Minibinder design against a bacterial DUF4145 domain-containing protein

An isoleucine on a strand of the target, a bacterial DUF4145 domain-containing protein, lay at the centre of the site, covered by hydrophobic side chains of a 94-residue minibinder. Nothing was measured experimentally: all structures and binding effects were computational predictions.

Target sequence: MTLKCNLEYLIQLDEQHLHGGVILSEWTASIVRDADTAFCSGAYLSAILSAQAAMECHLRYEYGDNGNQKSTGFYELIEQSPLQPKLRKQLHEVRRFRNRWVHVKEPQQDESLLARPEYHEKQLEEFAKFTMIQLRKIIYLEQCI

Starting binder: MVIMDIDKFLKKIEIYPSKKKEEGESGLVVLISSLEALEKLLEIAKENVEKYPFLKPFIPILEKVIEEMKEGPSYYYEKEYEKDGLKIVVYPRL

Structure prediction before any mutation:
Amino acid sequence: MTLKCNLEYLIQLDEQHLHGGVILSEWTASIVRDADTAFCSGAYLSAILSAQAAMECHLRYEYGDNGNQKSTGFYELIEQSPLQPKLRKQLHEVRRFRNRWVHVKEPQQDESLLARPEYHEKQLEEFAKFTMIQLRKIIYLEQCI
Amino acid sequence: MVIMDIDKFLKKIEIYPSKKKEEGESGLVVLISSLEALEKLLEIAKENVEKYPFLKPFIPILEKVIEEMKEGPSYYYEKEYEKDGLKIVVYPRL
Repeated sequence: MTLKCNLEYLIQLDEQHLHGGVILSEWTASIVRDADTAFCSGAYLSAILSAQAAMECHLRYEYGDNGNQKSTGFYELIEQSPLQPKLRKQLHEVRRFRNRWVHVKEPQQDESLLARPEYHEKQLEEFAKFTMIQLRKIIYLEQCI
Repeated sequence: MVIMDIDKFLKKIEIYPSKKKEEGESGLVVLISSLEALEKLLEIAKENVEKYPFLKPFIPILEKVIEEMKEGPSYYYEKEYEKDGLKIVVYPRL
């Protein structure tokens, strides 16, 4: 877990996915910066949660129903957005991950996760990288130039 | 993944001030990948200013940002023109 390596990873993602110009709401841009900061600091769970919030914010801005809508959830935003099937599946993986790590119901499950901290930290890092890839695919979905 | 038409891109920026007032949304960020992309955007703006007059005050802003980027790389450039909090942000790669 090094700050330099994590920053280089994010730079590579931007180089791979952003080729021209995109339009983001200021709110989305702010959340992306927070997710990137958490990722670079090695705070992988925080990076995952912030990245999901940024994806949700962006999809709502671009494809949300403004006219007669109470808040739509991330599931419905993923389903109604113009996403390729593989990307849609990957975003659902991000969505389902939150339930596993945020809603801890049993102390025995918590103890099992803490028994192998290096293993679980590595799993969080790997999933954070996966999540940051999906974030780039989403915010850079429609480009110009 | 999806290439947006330049007219659609420019129209999204053009209608933003009215949409912001009606919906109370926060500012808008135009994120540009590189100096070369920014130079292309300037060329596009100059070619389309007759059709899209709102571009006129943006042209000198883009020229200034391009000159600042030629002096050295920066992770973020933030320019805000006066109308309705619209921001132009260039995220050059390190």

That isoleucine was target Ile23. The binder's first strand paired with the target strand carrying it, while the binder's N-terminus hydrogen-bonded to the backbone of the target's tail at Leu141 and Gln143. Each trial made substitutions in the parent, the best binder so far.

Trial 1. Lys19 to Gln, Leu28 to Tyr and Arg93 to Leu were combined. Lys19 had no stable contact, Leu28 lay against target Ile23, and Arg93 against target Glu15. The predicted interaction lost much strength against the parent. Tyr28 moved to target Glu26, Leu93 lost contact, the binder shifted and its N-terminal hydrogen bonds broke. The ring may have fitted poorly beside target Ile23.

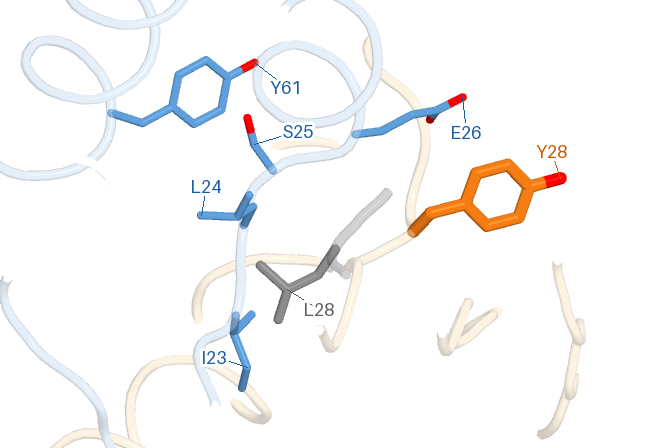
Leu28 to Tyr near target Ile23 and Glu26, with the old side chain gray, the new one orange and target residues blue. Throughout, dashed lines are the polar contacts of just the one model drawn; the text counts only contacts that most of the models share.

Trial 2. The substitutions were Gly27 to Trp, Val30 to Lys and Arg93 to Val. Gly27 hydrogen-bonded to target Glu26, Val30 grazed target Val22, and Arg93 touched target Glu15. The variant was modelled as a severely compromised binder. No reliable placement emerged; bulk replacing glycine or charge on the pairing strand might have been responsible.

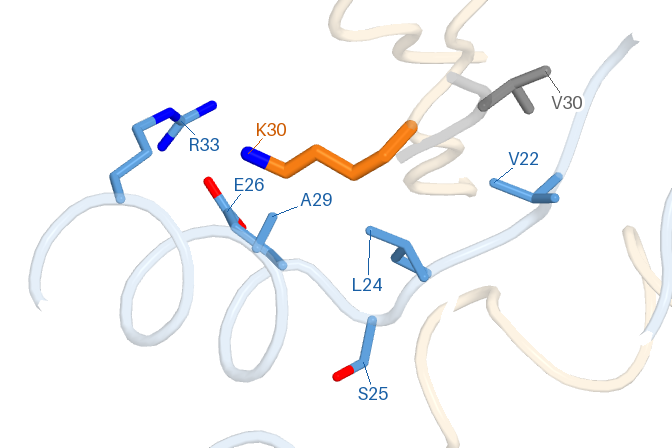
Val30 to Lys, overlaid on the parent's pose, near target Val22 and Leu24.

Trial 3. Ile3 to Leu and Met4 to Phe altered the N-terminus. Ile3 brushed target Gln143, while Met4 bonded to that residue's backbone and touched target Glu142. Predicted binding strength was lower than the parent's. Phe4 settled against target Cys144 and Ile145, but both it and Val2 lost their backbone bonds, which the new packing apparently could not replace.

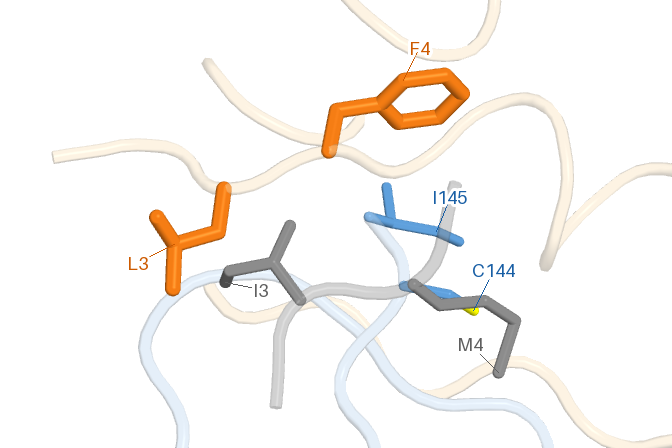
Met4 to Phe and Ile3 to Leu near target Cys144 and Ile145, with the parent overlaid on the new pose.

Trial 4. Leu28 to Gln and Arg93 to Asp changed the residues touching target Ile23 and Glu15, respectively. Computed affinity diminished. Gln28 left target Ile23 for a backbone bond with target Glu26, and Asp93 made no lasting contact. Lost hydrophobic cover was one plausible cause, and an acid near target Glu15 another.

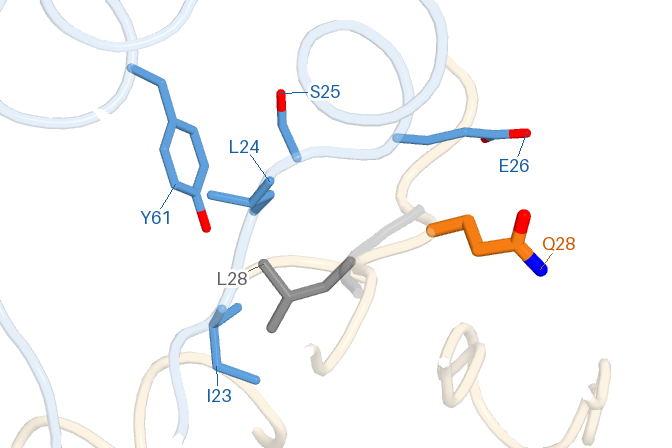
Leu28 to Gln near target Ile23 and Glu26.

Trial 5. Ile3 to Lys accompanied Arg93 to Gln. Ile3 grazed target Gln143, and Arg93 rested on target Glu15. The variant was expected to come out ahead, and it became the parent. Lys3 still only grazed the target and Gln93 made no stable contact, so the contacts did not explain the gain.

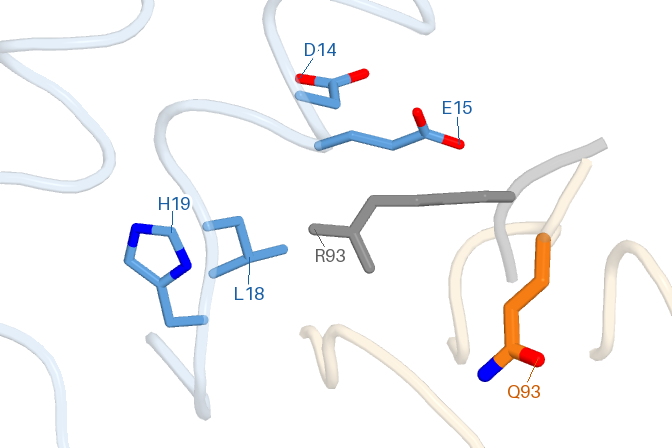
Arg93 to Gln near target Glu15 and Leu18.

Trial 6. Asp5 to Met, Ser26 to Pro and Glu78 to Lys were tried together. Asp5 skimmed target Cys144, Ser26 skimmed target Glu26 and Trp27, and Glu78 had no steady partner in this parent. The modelled interaction lost a great deal of strength. The binder could not be placed reliably, leaving the cause open.

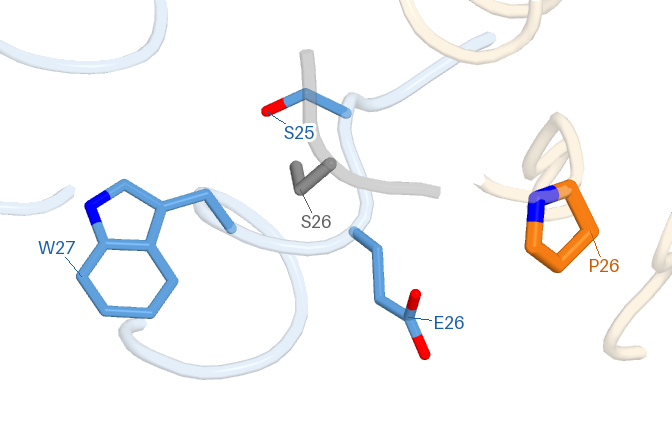
Ser26 to Pro, overlaid on the parent's pose, near target Glu26 and Trp27.

Trial 7. Ser26 to Pro was joined by Tyr16 to Met and Tyr91 to Pro. Ser26 lightly touched target Glu26 and Trp27, Tyr16 had no stable contact, and Tyr91 brushed target Asp14. The variant was predicted to be an improved binder and became the parent. Pro26 met target Trp27, Pro91 met target Leu18, the neighbouring Pro92 reached target Ile11, and Met16 grazed target Tyr61. Prolines may have stiffened these loops while supplying nonpolar surface. Pro26 alone was therefore unlikely to explain trial 6.

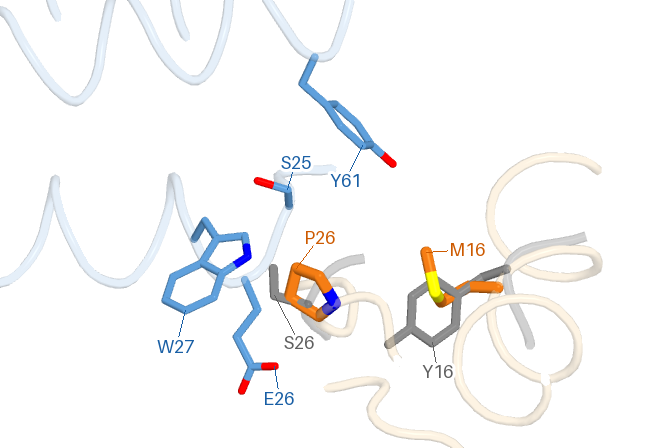
Ser26 to Pro and Tyr16 to Met near target Trp27 and Tyr61.

Trial 8. The substitutions were Asp5 to Arg, Leu31 to Met and Pro92 to Phe. Asp5 skimmed target Cys144, Leu31 sat among target Leu18, Val22 and Tyr140, and Pro92 touched target Ile11. Computed binding strength was far below the parent's. Met31 gained target Leu24 but gave up Leu18 and Tyr140, Phe92 lost contact, and Val2 lost its bond to target Leu141. Poorer packing at both patches probably contributed.

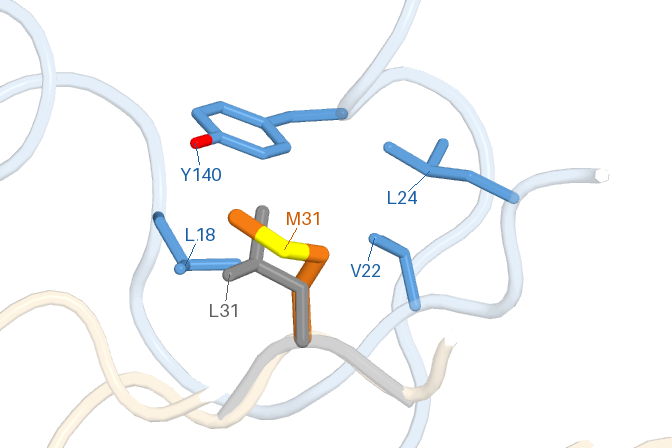
Leu31 to Met among target Leu18, Val22, Leu24 and Tyr140.

Trial 9. Ile13 to Thr and Leu28 to Gln replaced side chains resting on target Ile23. Predicted affinity diminished sharply. Thr13 hardly reached that isoleucine, although Gln28 kept touching it and hydrogen-bonded to target Tyr61. Val2 lost its backbone bonds. Polar groups seemed poor cover for this greasy spot.

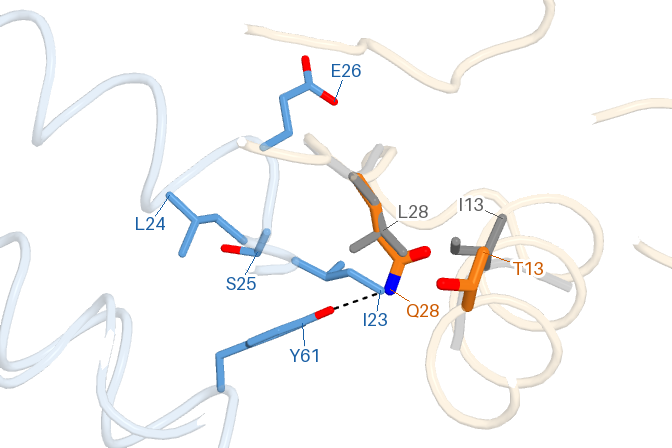
Leu28 to Gln and Ile13 to Thr near target Ile23 and Tyr61.

Trial 10. Val2 to Phe, Leu28 to Met and Val30 to Phe were combined. Val2 bonded to target Leu141 and Gln143, Leu28 covered target Ile23, and Val30 brushed target Val22 and Ile23. The variant was expected to fall behind the parent. Met28 and Phe30 both lay on target Ile23, but Phe2 moved to target His19 and Gly20. The N-terminal backbone bonds disappeared, probably outweighing any added packing.

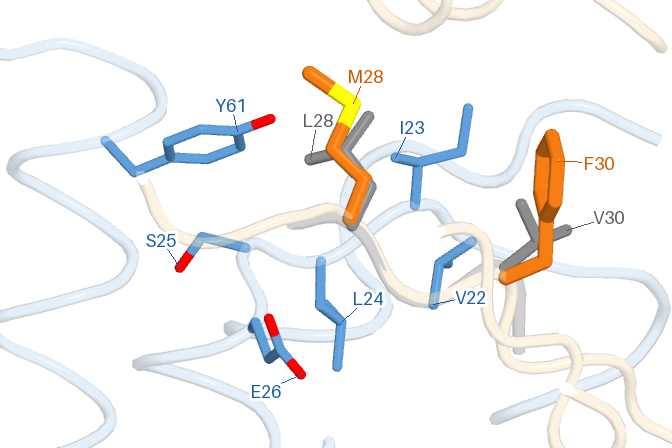
Leu28 to Met and Val30 to Phe near target Val22 and Ile23.

Trial 11. The substitutions were Lys12 to His, Met16 to Arg and Leu31 to Ala. Lys12 touched target Ile23 and formed a salt bridge with target Glu62, Met16 grazed target Tyr61, and Leu31 contacted target Leu18, Val22 and Tyr140. The variant was modelled as a badly compromised binder. His12 reached target Tyr61 but lost the salt bridge, Arg16 lost contact, and Val2 lost its bonds. Ala31 kept only its backbone pairing, probably leaving the hydrophobic patch unfilled.

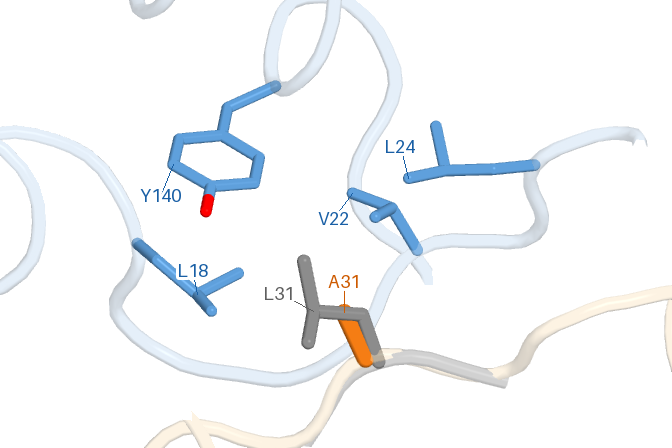
Leu31 to Ala among target Leu18, Val22, Leu24 and Tyr140.

Trial 12. Asp5 to Met came with Val29 to Tyr and Ser33 to Ala. Asp5 skimmed target Cys144, Val29 paired with target Leu24, and Ser33 hydrogen-bonded to target His19 and Gly20. Predicted binding strength was much lower than the parent's. Tyr29 turned to target Ile23 and Tyr61, and Val30 took over the pairing with target Leu24. Ala33 and Val2 lost their hydrogen bonds. The strand had apparently slipped out of register, moving the binder.

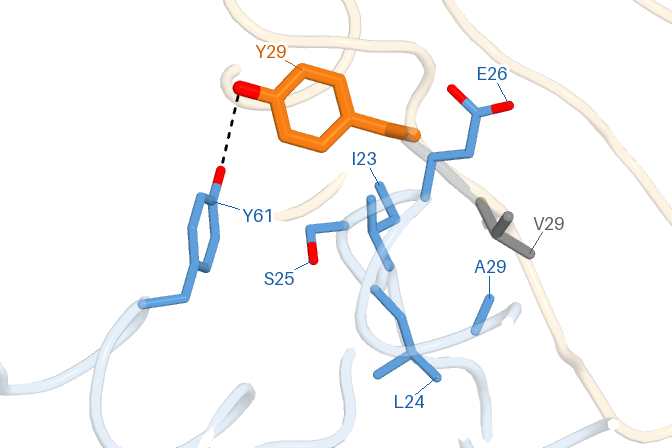
Val29 to Tyr near target Ile23, Leu24 and Tyr61.

Trial 13. The substitutions were Gly27 to Lys, Leu28 to Asn and Pro92 to His, at residues contacting target Glu26, Ile23 and Ile11, respectively. Computed affinity diminished. All kept those partners, and Asn28 hydrogen-bonded to target Tyr61, but Lys27 lost part of glycine's hydrogen bonding and formed no salt bridge. Polar side chains again seemed ill suited to the target's isoleucines.

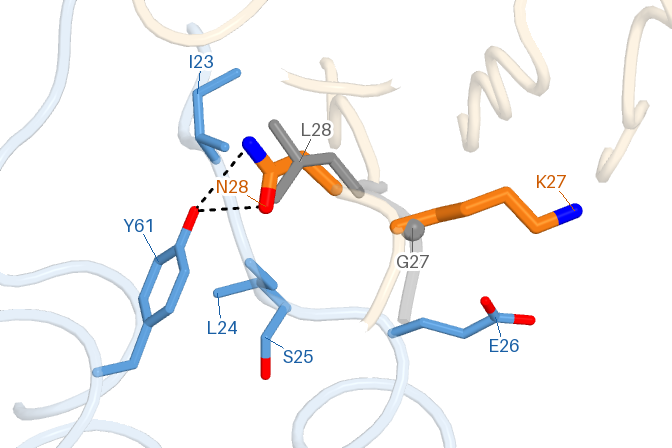
Leu28 to Asn and Gly27 to Lys near target Ile23, Glu26 and Tyr61.

Trial 14. Pro17 to Leu, Leu31 to Tyr and Lys79 to Arg were combined. Only Leu31 had steady contacts, with target Leu18, Val22 and Tyr140. The variant was expected to come out ahead, and it became the parent. Tyr31 kept its backbone bond and spanned target Val22, Leu24 and Tyr140. Leu17 and Arg79 stayed clear of the target, but Met16 gained target Ile23 and Ser25, and Tyr76 gained target Lys4. The ring may have filled its patch better, or removing proline may have relaxed the first helix.

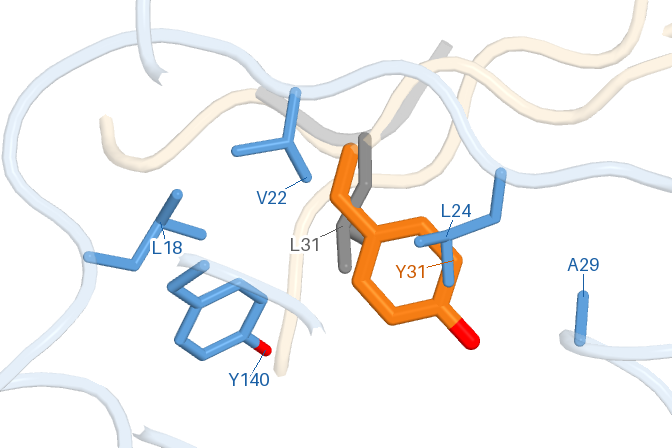
Leu31 to Tyr among target Val22, Leu24 and Tyr140.

Trial 15. The substitutions were Asp5 to Met, Gly27 to Ala and Tyr76 to Glu. Asp5 skimmed target Cys144, Gly27 bonded to target Glu26, and Tyr76 lay along target Lys4, Leu7, Glu8 and Ile11, hydrogen-bonding to Glu8. The predicted interaction lost much of its strength. Ala27 kept its bonds, but Val2 lost its own and Glu76 detached. An acid probably could not replace the ring, particularly beside target Glu8.

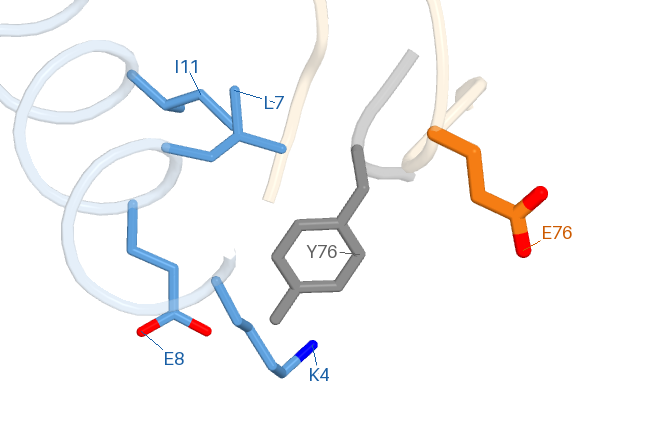
Tyr76 to Glu near target Lys4, Leu7, Glu8 and Ile11.

Trial 16. Gly27 to Ala accompanied Ala37 to Ile and Pro92 to Asn. Gly27 bonded to target Glu26, Ala37 brushed target Gly20 and Ile145, and Pro92 touched target Ile11. The variant was modelled as a compromised binder. Ala27 and Asn92 kept their partners and Ile37 packed more closely, but Phe9 lost target Val22 and Ile145. The added bulk may have displaced it.

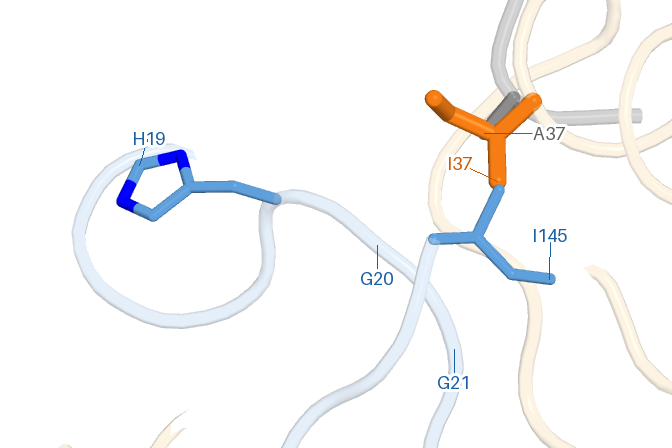
Ala37 to Ile near target Gly20 and Ile145.

Trial 17. The substitutions were Lys3 to Ile, Met16 to Glu and Ser33 to Pro. Lys3 grazed target Gln143, Met16 touched target Ile23, Ser25 and Tyr61, and Ser33 hydrogen-bonded to target His19 and Gly20. Predicted binding strength was about level, and the parent was kept. Ile3 reached target Ile145, Glu16 held only target Tyr61, now with a hydrogen bond, and Pro33 kept its packing without hydrogen bonds. Gains and losses may have cancelled.

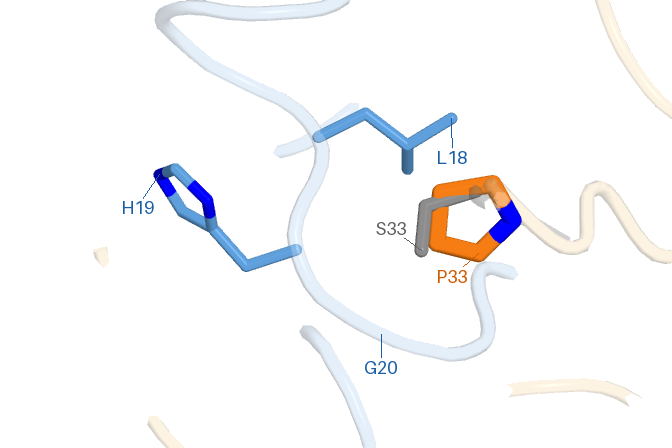
Ser33 to Pro near target Leu18, His19 and Gly20.

The best design came from trial 14 and also carried the substitutions of trials 5 and 7. It was predicted to bind far better than the starting binder, with a confidently modelled interface.

Final binder: MVKMDIDKFLKKIEIMLSKKKEEGEPGLVVYISSLEALEKLLEIAKENVEKYPFLKPFIPILEKVIEEMKEGPSYYYEREYEKDGLKIVVPPQL

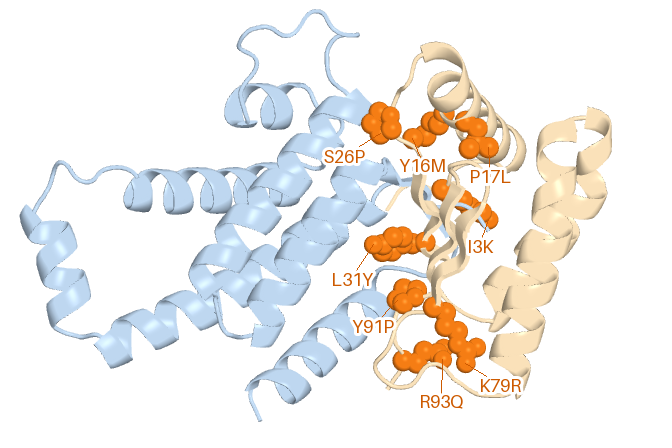
The final complex, with the target pale blue, the binder pale orange and side chains differing from the start as orange spheres.

No substitution was tested alone, so preferences at single positions remained inferences. The predictions favored backbone pairing of binder Gly27, Val29 and Tyr31 with the target strand, and of binder Val2 and Met4 with the target's tail. The tail pairing broke in many weaker variants, even with distant substitutions.

Target Ile23 was best covered by the nonpolar binder residues Phe9, Ile13, Met16 and Leu28, with Lys12 alongside bridging to target Glu62. Binder position 31 favored a large side chain reaching target Tyr140, and position 76 a tyrosine on the target's first helix. Binder prolines at 26, 91 and 92 suited target Trp27, Leu18 and Ile11, while positions 3 and 33 allowed some variety.

The predictions argued against polar cover for target Ile23, an acid at binder position 76, and aromatic rings at binder positions 2, 4 and 29. Every variant replacing binder Asp5, Gly27, Leu28 or Pro92 was also predicted to bind more weakly.